The antibody Fv in this example covered an acidic surface, made mostly of β-strands, on a lipocalin-like domain-containing protein from Pedobacter. Glutamates and aspartates lay across much of it, with a smaller patch of aromatic and aliphatic side chains alongside. All structures and outcomes described here were model predictions, and none was tested by experiment.

Target sequence: MKKALLILFVAVASLTACKKDPEDKLQGRWNLTKAYFVESTNGTKTSEHNETYEKGDLYVVFDGNKISVYEDGELDDNGTFTATGNSITIKSNNGEEETNQLRWNSKKEFVITSEGTDVIGNTTYVYKSEMTFNKD

Starting Fv: VH: EVQLVQSGAEVKKPGESLKISCKGSGYTVDKYYIGWVRQMPGKGLEWMGIINLKYSAARYSPSFQGQVTISADKSISTAYLQWSSLKASDTAMYYCARLFTFYYAFVFWGQGTLVTVSS VL: DIQMTQSPSSLSASVGDRVTITCRASQSRRHNLNWYQQKPGKAPKLLIYAAYRLASGVPSRFSGSGSGTDFTLTISSLQPEDFATYYCQQGRINRTTFGQGTKVEVK

Predicted complex (target, then binder):
């Protein structure tokens, strides 16, 4: 009896102090507001570029385990997602899957970092983006 | 050197099937996307669709959805474009091109496959 | 769908001329605007990516500018090998649209 009540009390305390699951923090509509792009060739930065975006130019909607991407008001892609505190994995409905780094600047702002590498002959290209989303 | 080598020119009759290929060589990538582009005689470039070779996951332009099949064999770095029943209006040059997804740019292009469909 | 409208559809020019080709997107997508050159009987070649960036091996006489919906390809001093058709393109993983092309012809 006391042992069962202690276990229940710890569970209740954990529930009242529990952080929201990463998927719960993502729920709703988020607008792309800025992006930072870097290109490197054989380890040397060769270009960088900043873009700013207006509300509605590109936005994502998280609804339960579903994600939908809108560009110019049109549905661009949809699928399912999972997230941790520092990553998001998106499985498109066509079977494509991608995992990206996720970081939170605040409860209303997150950043997705994507990186790609391409080897062309003896040259290695690295592309990096940081895309900042703000809660609608 | 990165190369995209397409299968040779085809002369077909309406109603025949056709599968053309695009083989890539000379690179290793984290993401591997091949797009298909049509150019009808004297006309501009039209995007048909794209495929992620890693997942064999194809996406189509609305204008080409249901009209063609895009497929891949990642073991030989090859993408395919296929018709089940050719029409005379399918007469065109068909290019494959490798997408750099970061900027959605087609950086490397195959030499093209001329498809002629006539009675 | 994004519509890409190039202007002009054709132009006549002489070697040494400054050539300007414009591309209007129906909606703003600043970093995904690319330019291609195509010579008769040849595959297209990437000239400019991300609106401003010269592709590898492209001469510095080519430049791209613009943002939002209006973009420009400029050839500062036209050379004999620059007579070709030029295409703008805006892309997304799921949707890519080419402009209708601008043919640059010998005057």
């Amino acid at each position: 009896m006391k042992k069962a009540l202690l276990i229940l009390f710890v569970a209740v305390a954990s529930l009242t102090a529990c952080k929201k699951d990463p998927e719960d923090k993502l729920q709703g509509r988020w607008n792309l507001t800025k992006a930072y792009f870097v290109e490197s060739t054989n380890g040397t930065k060769t270009s960088e570029h900043n873009e700013t975006y207006e509300k509605g130019d590109l936005y994502v909607v998280f609804d339960g385990n579903k994600i939908s991407v809108y560009e110019d008001g049109e549905l661009d892609d949809n699928g399912t997602f999972t997230a941790t505190g520092n990553s998001i994995t998106i499985k498109s409905n066509n079977g494509e899957e991608e995992t990206n780094q996720l970081r939170w600047n605040s409860k209303k702002e997150f950043v997705i970092t994507s990186e790609g590498t391409d080897v062309i002959g003896n040259t290695t290209y690295v592309y990096k983006s940081e895309m900042t989303f703000n809660k609608d | 050197e990165v190369q995209l080598v397409q299968s040779g020119a085809e002369v077909k009759k309406p109603g025949e099937s056709l599968k053309i290929s695009c083989k890539g060589s000379g690179y290793t990538v984290d993401k591997y996307y091949i797009g298909w582009v049509r150019q009808m005689p004297g006309k501009g470039l039209e995007w048909m669709g794209i495929i992620n070779l890693k997942y064999s996951a194809a996406r189509y332009s609305p204008s080409f959805q249901g009209q063609v099949t895009i497929s891949a064999d990642k073991s030989i770095s090859t993408a395919y474009l296929q018709w089940s029943s050719l029409k005379a209006s399918d007469t065109a040059m068909y290019y494959c091109a490798r997408l750099f997804t970061f900027y959605y740019a087609f950086v490397f292009w195959g030499q093209g496959t001329l498809v002629t469909v006539s009675s | 769908d994004i519509q890409m409208t190039q202007s002009p559809s054709s132009l006549s020019a002489s070697v040494g001329d400054r050539v300007t080709i414009t591309c209007r997107a129906s909606q703003s997508r600043r970093h995904n605007l690319n330019w291609y050159q195509q010579k008769p009987g040849k595959a297209p070649k990437l000239l400019i990516y991300a609106a401003y960036r010269l592709a590898s091996g492209v001469p510095s006489r080519f430049s791209g500018s613009g943002s939002g919906t209006d973009f420009t390809l400029t050839i500062s001093s036209l050379q004999p090998e620059d007579f070709a058709t030029y295409y703008c393109q805006q892309g997304r993983i799921n949707r890519t649209t080419f402009g209708q092309g601008t043919k640059v012809e010998v005057k």

Binder residues are marked HC (heavy chain) or LC (light chain) and numbered sequentially along each chain; unmarked residues belong to the target. Each step made a change to the incumbent, the best design so far, and the change was kept only if predicted binding improved.

In the first step, LC Asn32Arg appeared to compromise predicted binding. The CDR-L1 asparagine had made no lasting contact, whereas arginine formed a salt bridge with Glu71. However, the binder moved, separating HC Phe108 from Ile120 and breaking the hydrogen bond from LC Tyr49 to Glu39. These losses probably outweighed the new ion pair.

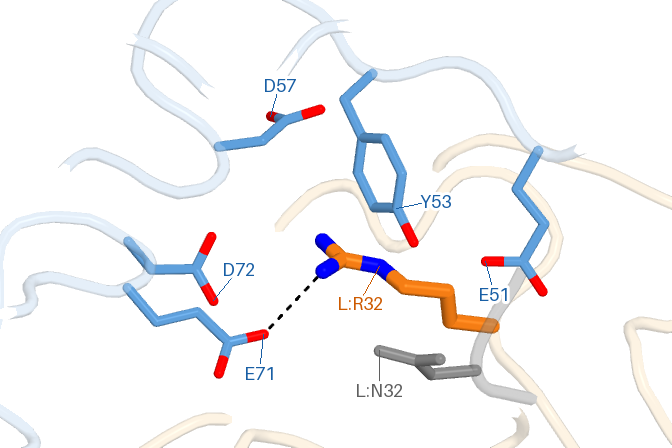
LC Asn32Arg near Glu71 and Asp72, with the old binder laid onto the new pose, the old side chain gray, the new one orange and target residues blue. These views use one predicted model apiece and draw its polar contacts as dashes; the description keeps to bonds found in a majority of the models.

HC Asn52Tyr was expected to weaken binding. The asparagine, in CDR-H2, had rested against Glu96. The tyrosine variant could not be placed reliably on the target, so crowding by the larger ring was only a possible explanation.

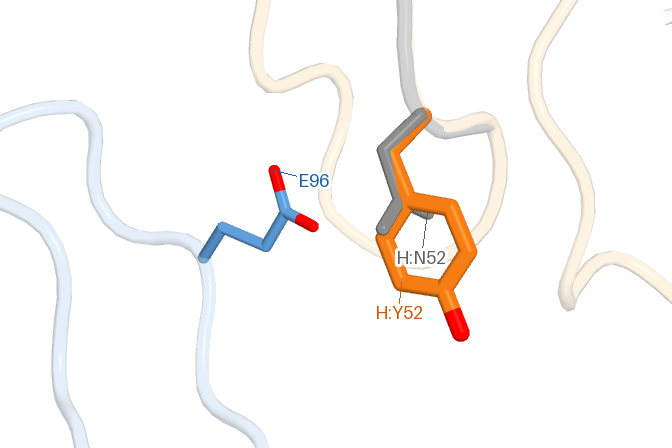
HC Asn52Tyr beside Glu96, with the variant laid onto the earlier design's pose.

The sequence containing HC Ala57Ile was predicted to bind more loosely. Isoleucine touched Asn94 and Glu96, as alanine had, but the binder shifted. Although new contacts arose elsewhere, HC Arg59 lost its salt bridges to Asp77 and Glu96, suggesting that a branched side chain fitted this part of CDR-H2 poorly.

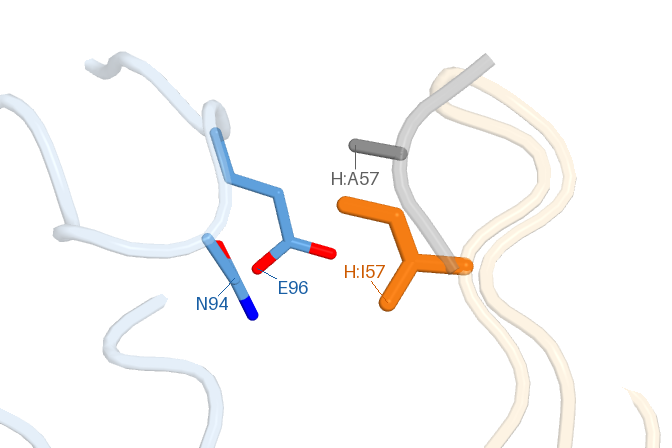
HC Ala57Ile beside Asn94 and Glu96.

In a word, the prediction for LC Ile93Lys was better. Isoleucine at this CDR-L3 position had not engaged the target consistently, while lysine reached Glu96 to form a salt bridge. LC Arg29 also paired with Asp72, and LC Asp1 no longer lay close to the like charge of Glu74. A flexible cation apparently suited this acidic neighborhood, and the variant became the incumbent.

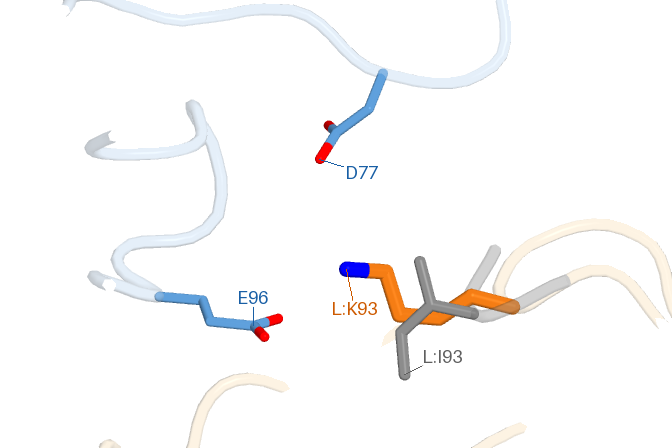
LC Ile93Lys with Asp77 and Glu96.

Against that incumbent, LC Arg95Lys was predicted to leave binding about the same. Both residues formed a salt bridge from CDR-L3 to Glu74, so either positive group seemed adequate. The arginine stayed.

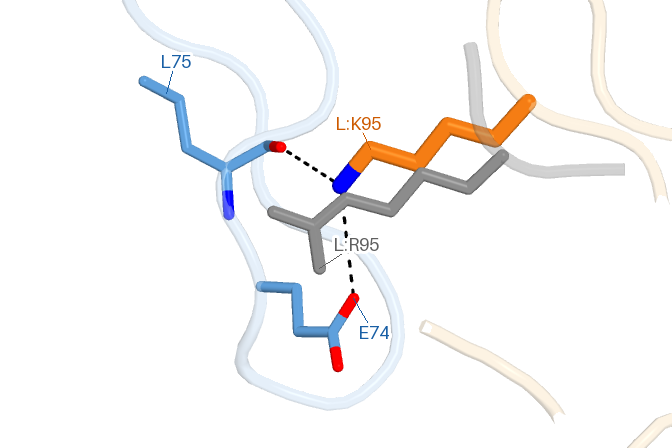
LC Arg95Lys near Glu74 and Leu75.

The short version for HC Tyr55Arg was a predicted loss of affinity. The CDR-H2 tyrosine had lain against Glu96 and Glu97 and hydrogen-bonded to the Glu97 backbone. Arginine preserved the Glu97 interactions, but it left Glu96, as did HC Ala57, and formed no salt bridge. The ring's broad face seemed more useful here than a charge.

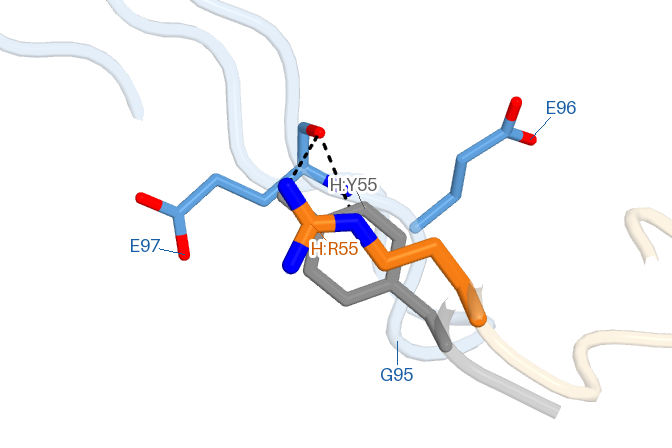
HC Tyr55Arg with Gly95, Glu96 and Glu97.

In the calculations, HC Ala58Val appeared neutral. Alanine and valine each only grazed the target's Asn94, so the extra methyl groups at this CDR-H2 position probably had little to act on.

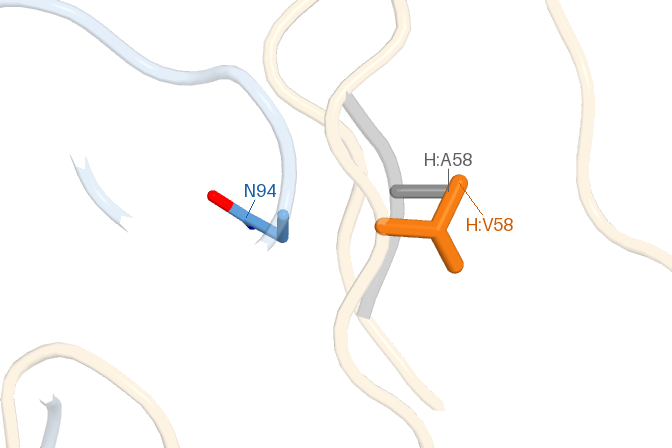
HC Ala58Val near the target's Asn94.

LC Arg92Lys was expected to leave binding essentially unchanged. The CDR-L3 arginine had formed salt bridges with Glu71, Asp72 and Glu74 and a hydrogen bond to the Glu71 backbone. Lysine still leaned on Glu71 but paired only with Asp72. Positive charge near this cluster may have mattered more than the exact network.

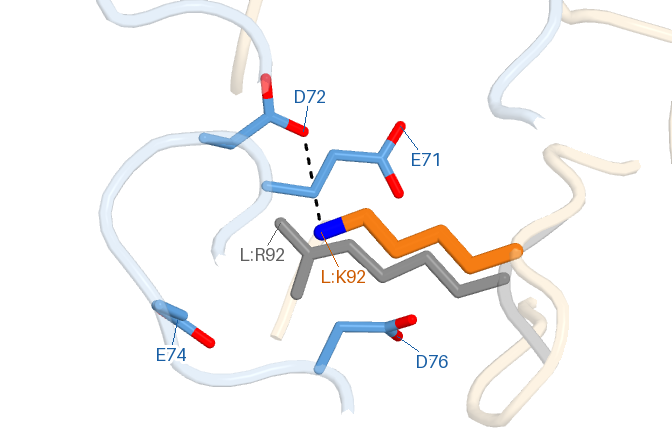
LC Arg92Lys among Glu71, Asp72, Glu74 and Asp76.

The sequence containing LC Asn94Leu was predicted to bind far more loosely. Asparagine had hydrogen-bonded to the Asp76 backbone, whereas leucine, with no polar side-chain group, found no stable partner. LC Arg92 also lost its bond to the Glu71 backbone, and LC Lys93 its salt bridge to Glu96. The asparagine may therefore have positioned its CDR-L3 neighbors.

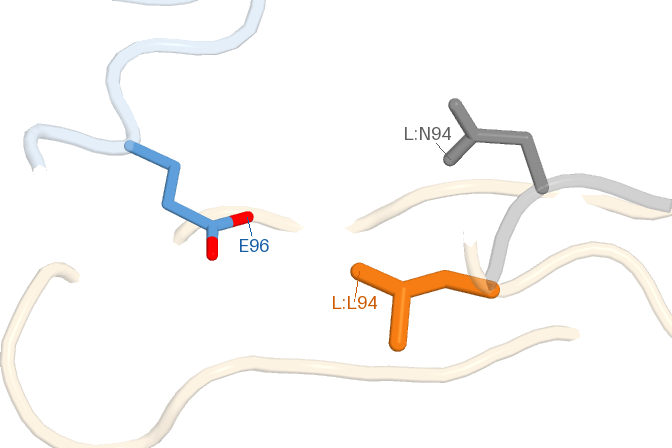
LC Asn94Leu and Glu96, with the old binder laid onto the new pose.

Summed up briefly, the prediction for HC Tyr55Leu was much worse. Leucine still touched Glu96 and Glu97 but lacked the hydrogen bond to the Glu97 backbone, and nearby HC Asn52 and HC Ala57 lost contacts. Together with the arginine result, this suggested that tyrosine served best because it supplied both a broad surface and a hydrogen bond.

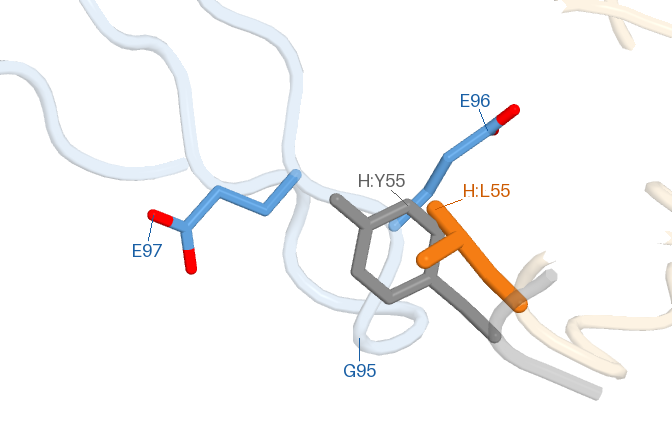
HC Tyr55Leu with Gly95, Glu96 and Glu97.

Compared with the incumbent, HC Phe102Glu was predicted to make a roughly equal binder. The CDR-H3 ring had lain along Tyr127, Lys128 and Ser129, while glutamate touched Phe37 instead. New hydrogen bonds from HC Arg59 to Ser92 and LC Asn94 to Asp76 may have compensated, though the contacts did not clearly explain such tolerance.

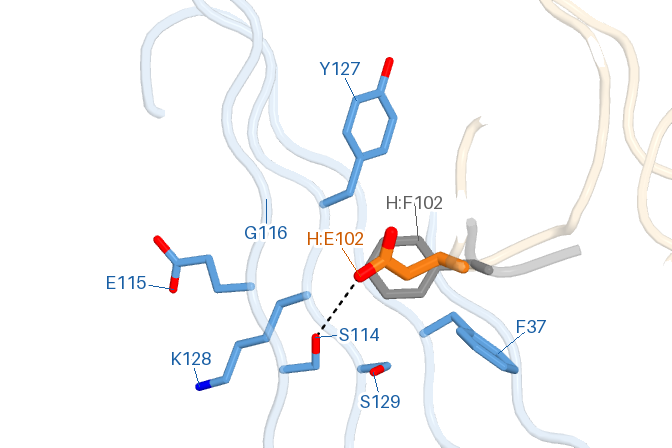
HC Phe102Glu near Phe37, Tyr127, Lys128 and Ser129.

For LC Arg53Ser, the short version was a predicted gain in affinity. The CDR-L2 arginine had hydrogen-bonded to Ser47, His49 and the Glu48 backbone, without forming a salt bridge. Serine kept only the His49 bond, but HC Tyr103 and the backbone of LC His31 gained hydrogen bonds to Glu51. The smaller residue may have let these loops settle better against the strand. This variant became the incumbent.

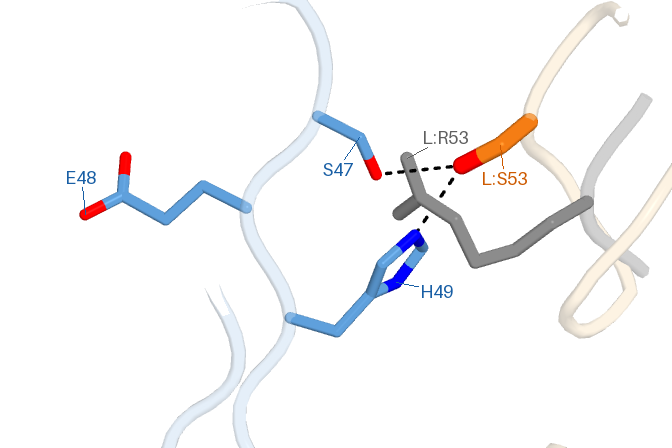
LC Arg53Ser beside Ser47, Glu48 and His49.

According to the model, LC His31Gln appeared to compromise binding. The CDR-L1 histidine had rested on Glu51 and hydrogen-bonded to it, whereas glutamine lay against His49. The bonds from HC Tyr103 to Glu51 and LC Ser53 to His49 also disappeared, suggesting that histidine supported the wider arrangement.

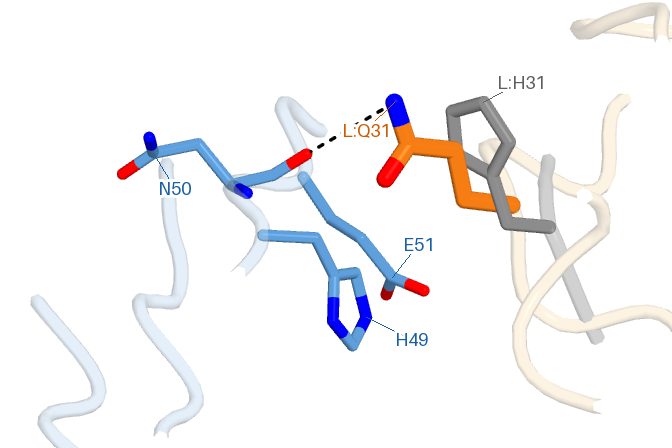
LC His31Gln with His49, Asn50 and Glu51.

LC Asn32Arg, tried again on the current incumbent, was expected to weaken binding greatly. Arginine once more replaced an unengaged asparagine and paired with Glu71. This time HC Arg59 lost its salt bridge to Glu96, and HC Tyr103 its hydrogen bond to Glu51. In both backgrounds, reaching Glu71 from here seemed to cost more valuable contacts.

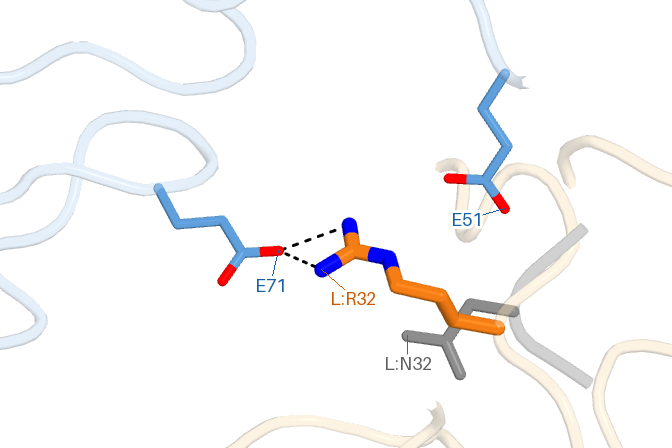
LC Asn32Arg with Glu51 and Glu71.

The sequence containing LC Ser53Gly was predicted to bind more loosely. Glycine gave up the hydrogen bond to His49 and made no persistent contact, and a new salt bridge from LC Arg30 to Glu71 evidently did not compensate. Serine's advantage thus seemed to come from its hydroxyl as well as its small size.

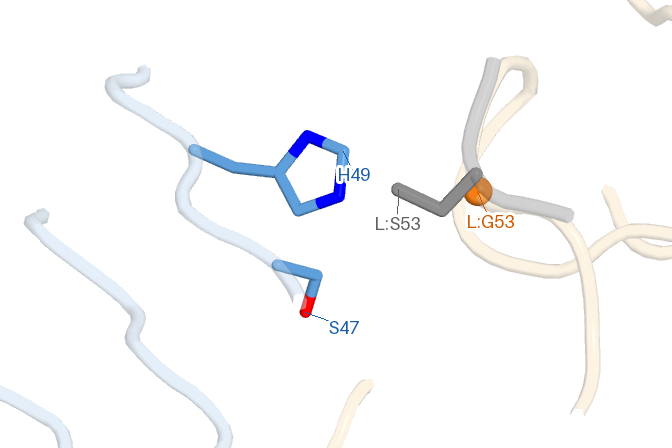
LC Ser53Gly near Ser47 and His49.

The best design overall carried LC Ile93Lys + LC Arg53Ser. It was predicted to bind far better than the starting Fv, with moderate confidence in the modelled interface. The salt bridge from LC Lys93 to Glu96 did not appear in the final model, so that explanation for its benefit remained tentative.

Final Fv: VH: EVQLVQSGAEVKKPGESLKISCKGSGYTVDKYYIGWVRQMPGKGLEWMGIINLKYSAARYSPSFQGQVTISADKSISTAYLQWSSLKASDTAMYYCARLFTFYYAFVFWGQGTLVTVSS VL: DIQMTQSPSSLSASVGDRVTITCRASQSRRHNLNWYQQKPGKAPKLLIYAAYSLASGVPSRFSGSGSGTDFTLTISSLQPEDFATYYCQQGRKNRTTFGQGTKVEVK

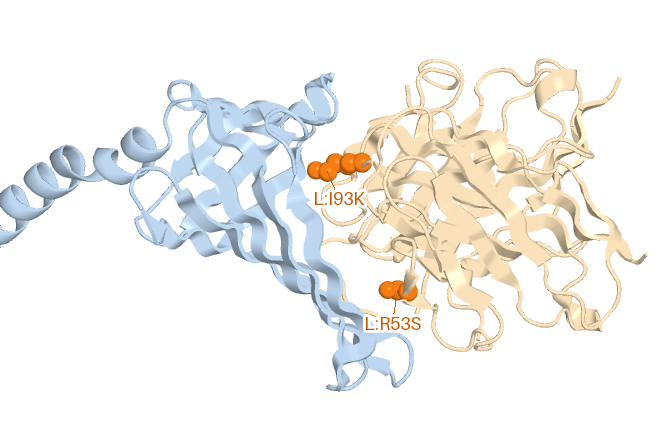
The final complex, with the target pale blue, the binder pale orange and the side chains that differ from the start shown as orange spheres.

The predictions favored a binder that met this acidic surface with well-placed positive charges. These included lysine at LC 93 and either arginine or lysine at LC 92 and LC 95, near the stretch from Glu71 to Asp76. HC Arg59, HC Lys31 and HC Arg98, though never varied, paired with further carboxylates, while HC Phe100 and HC Phe108 covered the patch around Ile120, Tyr125 and Tyr127.

Elsewhere, the predictions favored particular hydrogen-bonding side chains: tyrosine at HC 55 and asparagine at LC 94 for the target's backbone, histidine at LC 31 for Glu51, and serine at LC 53 for His49. They disfavored leucine at HC 55 or LC 94, glycine at LC 53, and added bulk at HC 52 or HC 57. Arginine at LC 32, LC 53 or HC 55 was also best avoided, even on so negative a target.